# An antibody Fv against the molybdopterin synthase sulfur carrier subunit

The binder covered a stretch of strands, neighbouring loops and the C-terminal tail of the molybdopterin synthase sulfur carrier subunit from Laurasiatheria. This surface mixed hydrophobic patches with charged side chains.

Target sequence: MVPRCQVEVLYFAKSAEITGIRSETISVPQEIKALQLWNEIETRHPRLADVRNQVIFAVRQEYVELGDQLLLLQSGDEIAIIPPISGG

Starting Fv: VH: QVQLVQSGAEVKETGESLNISCKVSGNSSTNYWISWVRQMPGNGLEWMGRIYLGDSDTNYRPSFQGHVTISADKSTSTAYLQWRSLKASDTAMYYCARGEGGDSDGYGGYDPLVIWGQGTMVTVSS VL: EIVMTQSPLTLPVTPGAPASISCRSSQSFKSKILALFHDWYLQKPGQSPQLLIYLKKIRFSGVPDRFSGSGSGTDFTLKISRVEAEDVGVYYCMQEDEYSDFGQGTRLEIK

A model of the two together, with the target as the first chain:
């Protein structure tokens, strides 16, 4: 079993409307693929699937593509879910 | 399409009051922040403060607090920048700008300035 | 109060050449997430400013892909891969901590 850590998930714009909150702390494996981390978050808030293909996913203020990229997380790390801004 | 239309250029004397306006026209709601930005002649941009049109919640950069008043009238979707007593150093171009942070009121206060007014030139002579 | 410092202040560029503009915060941000809240604006001669890059590196609608933003910690960079005549103007970075802070501007000129 991979050790777990406590990370802060930050929801912006449409994702905050979908979840009804601006942030939450979740427990996740310290070693996790980017897509698996998204799936953990989406499981908690199923309607986030509506914006999955549009959002910017950031880990420790670096943009991460949702896929097989392996992430090494620590307690206190921030995960940001950022939908794009409309031009008009 | 959404536009920010500012009031016309002003030529004033030191000690006079002034109120300039920024009207949001087109297909818009009041769930947005309007920022005011000063540009003194030959100088760069200075963020002065912002107001939320929906409830008039106002944030000032500390260096501008007490020097100007930012207000809004949500019934007309208009923000205002007001001086009680103008100084020669108030001579500048003043822009209003609005963010467009999706369906919520922004990214935890972050609000990039996507729509800009045409500017209001204020000239204050002594 | 955070001060955003740009360099260079004036940037003469041969058409077709790359350009790079740096923006640096005077101090660390209160929250790590604020490092994403970094924007770039262009003010062309005689015009109102316009948004180019938001959230550190996302191009605003209609901005050509020759513009790119990047950054780490308190250091941010705007790059133009091939400068065109229409790119002339003053470039401002902007950072939000508790207040929005513009850099002092970088004047891009064609030489």

Residues are numbered sequentially along each chain, not by an antibody scheme. All structures and binding effects were computed, and none was measured. Each trial was built on, and compared with, the best design so far, called the parent sequence.

## The light chain at the tail and strands

Trial 1 made light-chain F60G, removing a ring that lay against target G87. Computed binding stayed about level, and the parent sequence was kept. The glycine made no lasting contact, so the ring seemed dispensable.

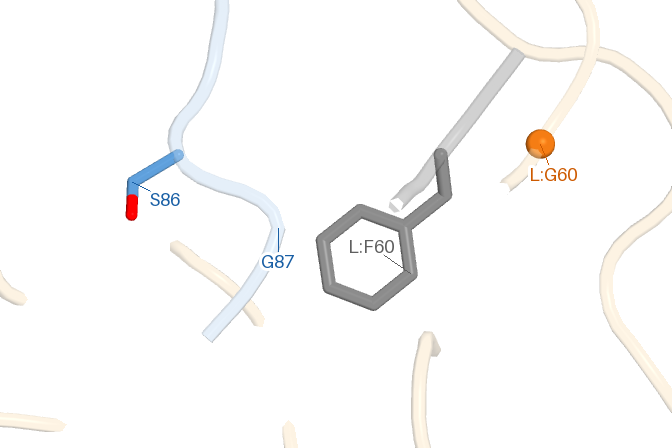
Light-chain F60G near target S86 and G87, with the old side chain gray, the new one orange and target residues blue. Dashes in these pictures mark polar contacts in a single prediction; the discussion ignores those that don't recur across predictions.

In trial 2, light-chain S31Y replaced a serine that only grazed target E78. The variant was a better predicted binder and became the parent sequence. The tyrosine packed against target E8, L10 and E78, and the backbone of light-chain K32 gained a hydrogen bond to E78. The ring probably covered strand surface that serine could not reach.

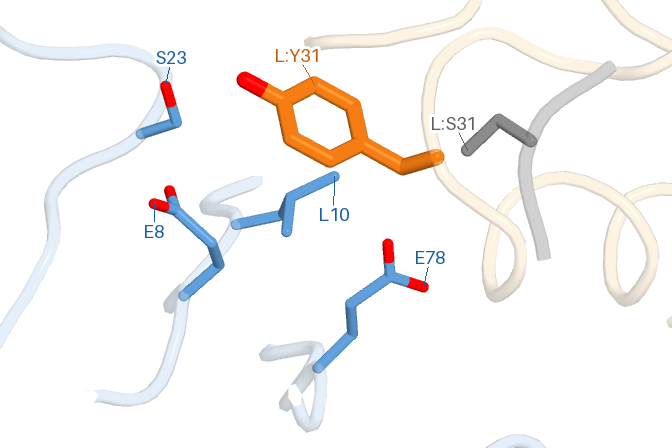
Light-chain S31Y with target E8, L10, S23 and E78.

Trial 3 paired heavy-chain G106N with light-chain L36F. The glycine had brushed target A16, while the leucine rested on target Q61 and Y63. The pair was computed to be very unfavorable. No reliable pose emerged, and neither mutation could be blamed individually.

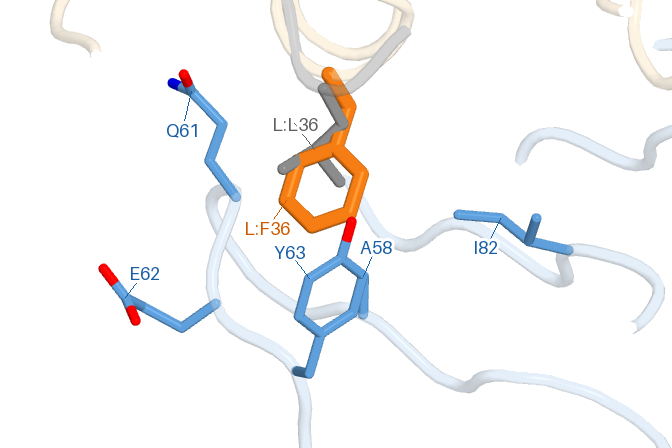
Light-chain L36F, laid onto the earlier design's pose, near target Q61, E62 and Y63.

Light-chain F60E, in trial 4, put an acid in place of the ring beside target G87. Computed binding went down, and the pose was uncertain. Since glycine had been tolerated, the added charge was a likelier cause than the missing ring.

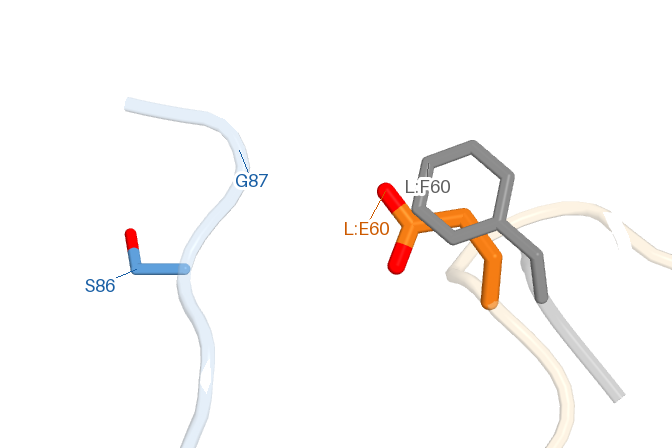
Light-chain F60E beside target S86 and G87.

Trial 5 tested light-chain Y54K, at a framework tyrosine that leaned on target I85. This variant was expected to be a much weaker binder. It could not be placed with confidence, but a flexible, charged lysine was plausibly a poor substitute for a ring against isoleucine.

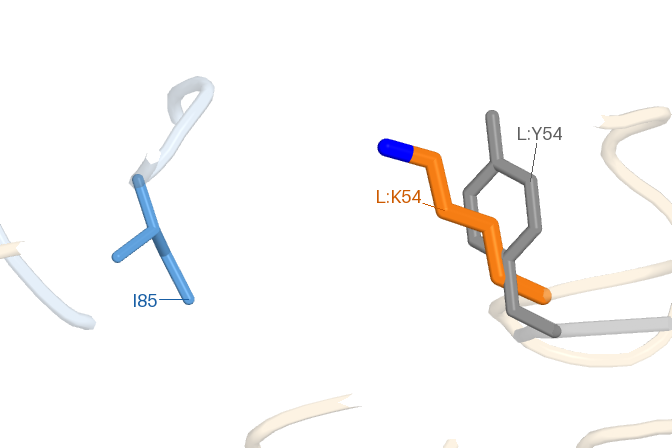
Light-chain Y54K next to target I85.

## The edges of the interface

Trial 6 combined heavy-chain D105S with light-chain I58F. The aspartate had formed a salt bridge with target R22, and the isoleucine had touched target Y63. The pair was superior by the score, and both mutations entered the parent sequence. The serine merely skimmed target A16 and E17, while the phenylalanine stayed on Y63. Aromatic packing may have helped, but the two effects were not separated.

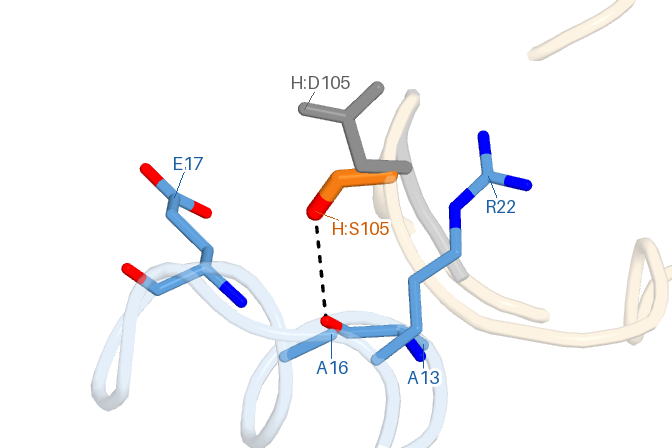
Heavy-chain D105S near target A13, A16, E17 and R22.

In trial 7, light-chain Y31S took away the ring covering target E8, L10 and E78. Computed binding fell sharply. Serine hydrogen-bonded to E78, but the packing at this position was gone, and light-chain I33 slipped off target A58 and Q61. A small polar group apparently could not replace the ring's broad contact.

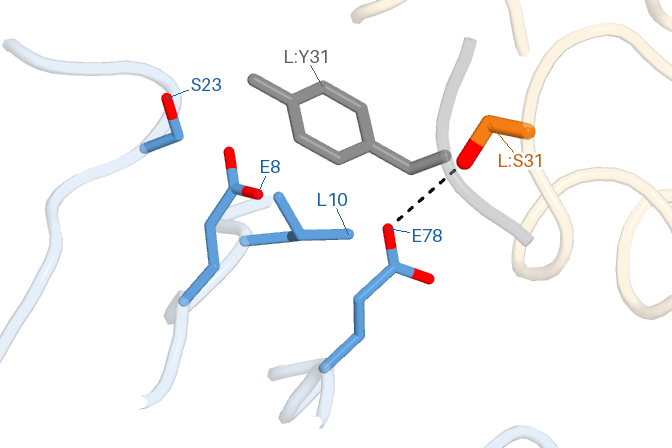
Light-chain Y31S with target E8, L10, S23 and E78.

Trial 8 introduced light-chain A35L, where alanine scarcely reached target Q61. Predicted binding hardly moved, and the mutation was not kept. Leucine made equally little contact, suggesting that the extra bulk had nothing to fill.

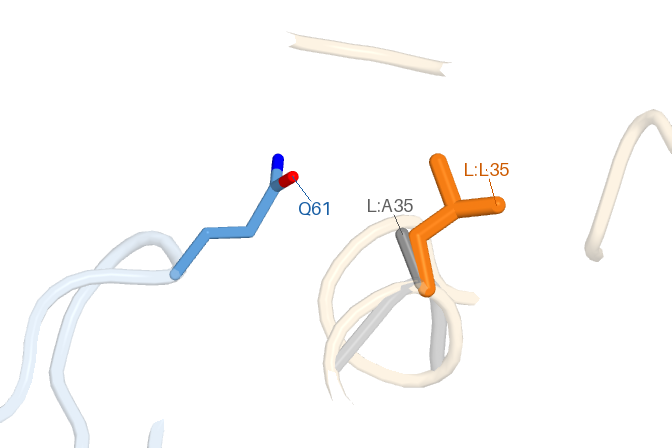
Light-chain A35L beside target Q61.

Heavy-chain Y107W, in trial 9, enlarged a ring that spanned target L10, F12 and R22. The mutation was computed to be roughly neutral, leaving the parent sequence unchanged. Tryptophan packed only on R22, while heavy-chain Y110 gained contact with target P83, so losses and gains may have balanced.

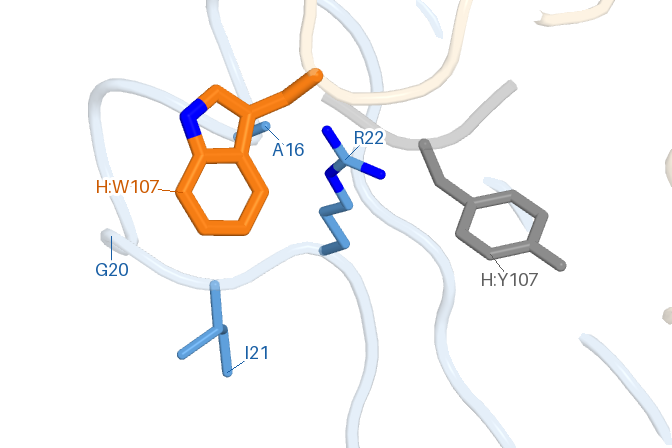
Heavy-chain Y107W, with the old binder laid onto the new pose, near target A16, G20, I21 and R22.

## The patches around target I82 and F12

Trial 10 made light-chain L55W. The leucine had packed on target I82 and hydrogen-bonded through its backbone to target Y63. The result was a far better predicted binder and became the parent sequence. Tryptophan kept that bond and spread across target I56, I82 and I85, probably covering this hydrophobic patch more fully. Farther away, heavy-chain Y32 met target S86, heavy-chain D103 formed a salt bridge with target R22, and heavy-chain Y107 bonded to the R22 backbone.

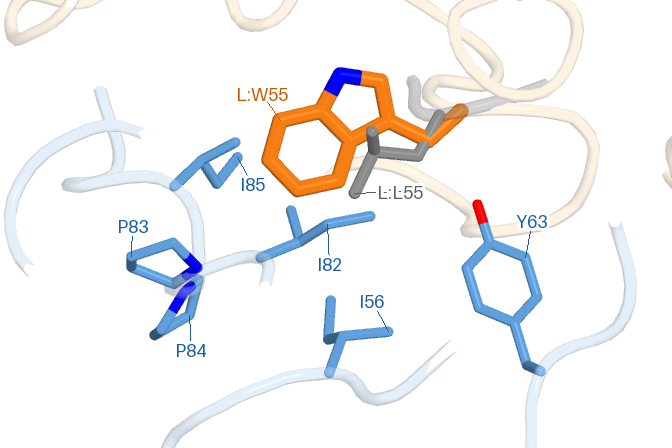
Light-chain L55W among target I56, Y63, I82 and I85.

Trial 11 changed two heavy-chain tyrosines with Y107N and Y110I. Y107 had lain across target L10, F12 and R22. Y110 had packed on target F12, A13, I82 and P83 and bonded to the backbone of P83 and P84. The double mutant was inferior by the score. Asparagine bonded to the backbone of target Y11 and R22 but packed only on F12, while isoleucine kept just F12 and P83 and made no hydrogen bonds. Reduced coverage was a likely cause, though each mutation's share was unknown.

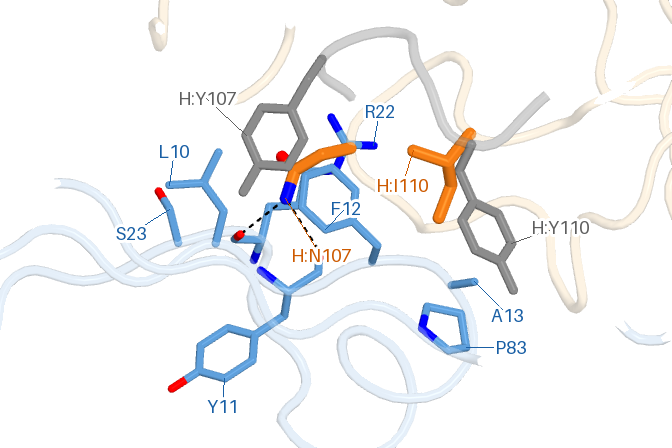
Heavy-chain Y110I and Y107N with target L10, Y11, F12, A13, R22 and P83.

In trial 12, light-chain Y31K replaced the tyrosine that packed on target E8, L10 and E78 and now hydrogen-bonded to E8 and S23. The mutation was computed to be strongly unfavorable. Lysine formed a salt bridge with E8 and touched L10, but lost E78 and S23. Despite the nearby acids, this site seemed to prefer a hydroxyl-bearing ring to a complementary charge.

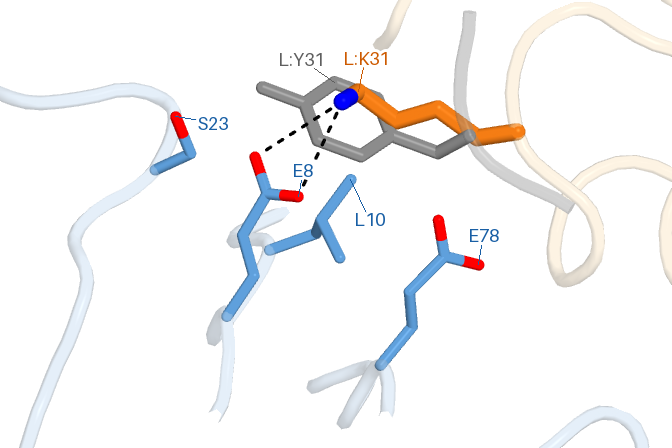
Light-chain Y31K with target E8, L10, S23 and E78.

Trial 13 applied light-chain L34D to a leucine seated on target L10 and F12. The variant was a much poorer predicted binder. Aspartate held no stable contact, and heavy-chain Y107 and Y110 each lost hydrogen bonding to the target backbone. A carboxylate is costly to strip of water, which probably made it unsuited to this nonpolar patch.

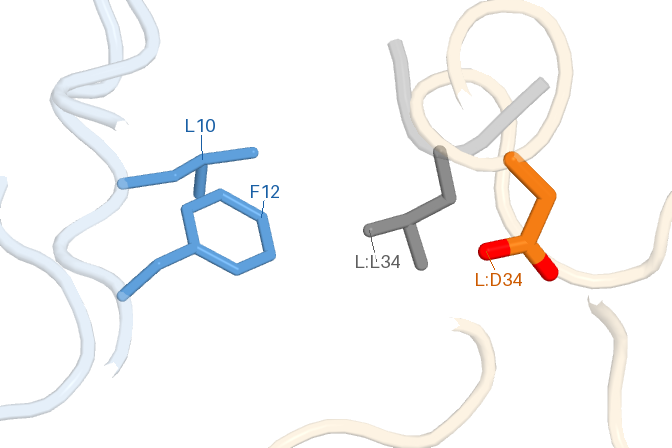
Light-chain L34D beside target L10 and F12.

## The face around target I56 and the R22 loop

Light-chain F58L, in trial 14, shrank a side chain that by then bridged target I56 and Y63. Computed binding went down steeply. Leucine retained only Y63, and the heavy-chain contacts gained in trial 10 disappeared. The ring's reach may have helped to seat the whole Fv.

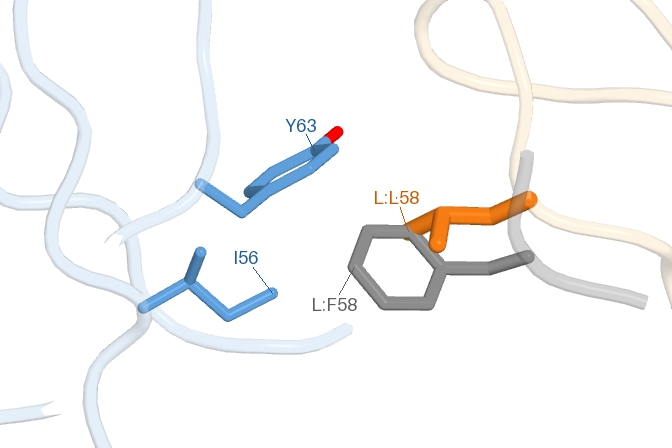
Light-chain F58L with target I56 and Y63.

Trial 15 joined heavy-chain Y107G to light-chain F58I, removing one ring from target L10, F12 and R22 and another from target I56 and Y63. The variant was far inferior by the score, with no trustworthy pose. Lost packing at either site could have been responsible.

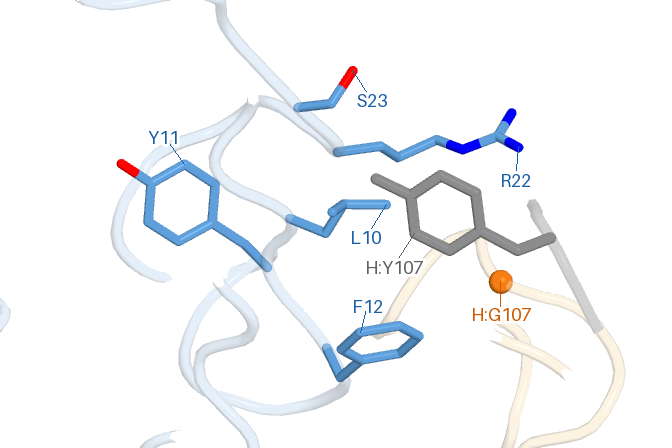
Heavy-chain Y107G near target L10, Y11, F12, R22 and S23.

Trial 16 made light-chain W55F, at the tryptophan covering target I56, I82 and I85. A much weaker binder was expected from this change. Phenylalanine kept I82, I85 and the backbone bond to target Y63, but missed I56. Leucine had missed it too, suggesting that the size of the indole mattered more than aromaticity alone.

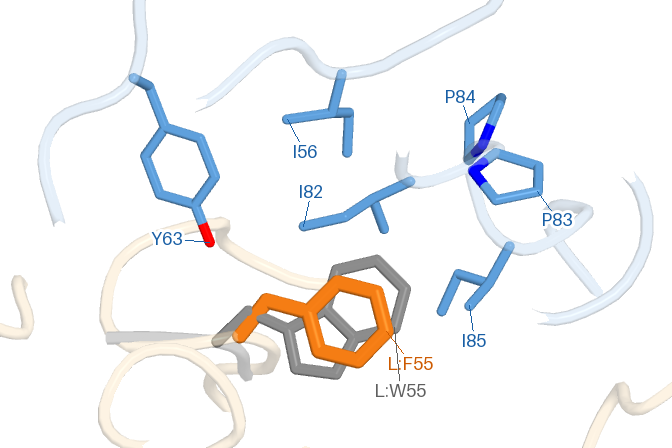
Light-chain W55F among target I56, Y63, I82 and I85.

## What the target wants from a binder

The best design came from trial 10 and carried light-chain S31Y, L55W and I58F with heavy-chain D105S. It was a far better predicted binder than the starting Fv, and its interface was modelled with confidence.

Final Fv: VH: QVQLVQSGAEVKETGESLNISCKVSGNSSTNYWISWVRQMPGNGLEWMGRIYLGDSDTNYRPSFQGHVTISADKSTSTAYLQWRSLKASDTAMYYCARGEGGDSSGYGGYDPLVIWGQGTMVTVSS VL: EIVMTQSPLTLPVTPGAPASISCRSSQSFKYKILALFHDWYLQKPGQSPQLLIYWKKFRFSGVPDRFSGSGSGTDFTLKISRVEAEDVGVYYCMQEDEYSDFGQGTRLEIK

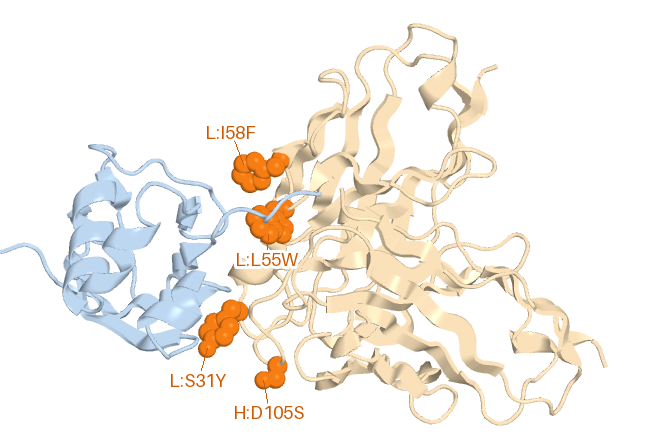
The final complex, with the target pale blue, the binder pale orange and side chains that differ from the start as orange spheres.

The predictions favored broad side chains that span neighbouring target residues. On the light chain, this meant tryptophan at 55 over target I56, I82 and I85, phenylalanine at 58 across I56 and Y63, and tyrosine at 31 over E8, L10 and E78. They also favored keeping light-chain L34 against target L10 and F12, and light-chain Y54 against target I85.

On the heavy chain, Y107 and Y110 combined packing around target F12 with hydrogen bonds to the target backbone. Their support came from paired mutations, and tryptophan was tolerated at 107 in an earlier parent sequence. Heavy-chain D103 and E100 supplied polar contacts to target R22 and S86, but neither was varied.

The predictions argued against smaller side chains at light-chain 31, 55 and 58, and against the charges tried at light-chain 31, 34, 54 and 60. Extra bulk at light-chain 35 brought no computed gain, and even a new salt bridge did not make up for losing a well-placed ring.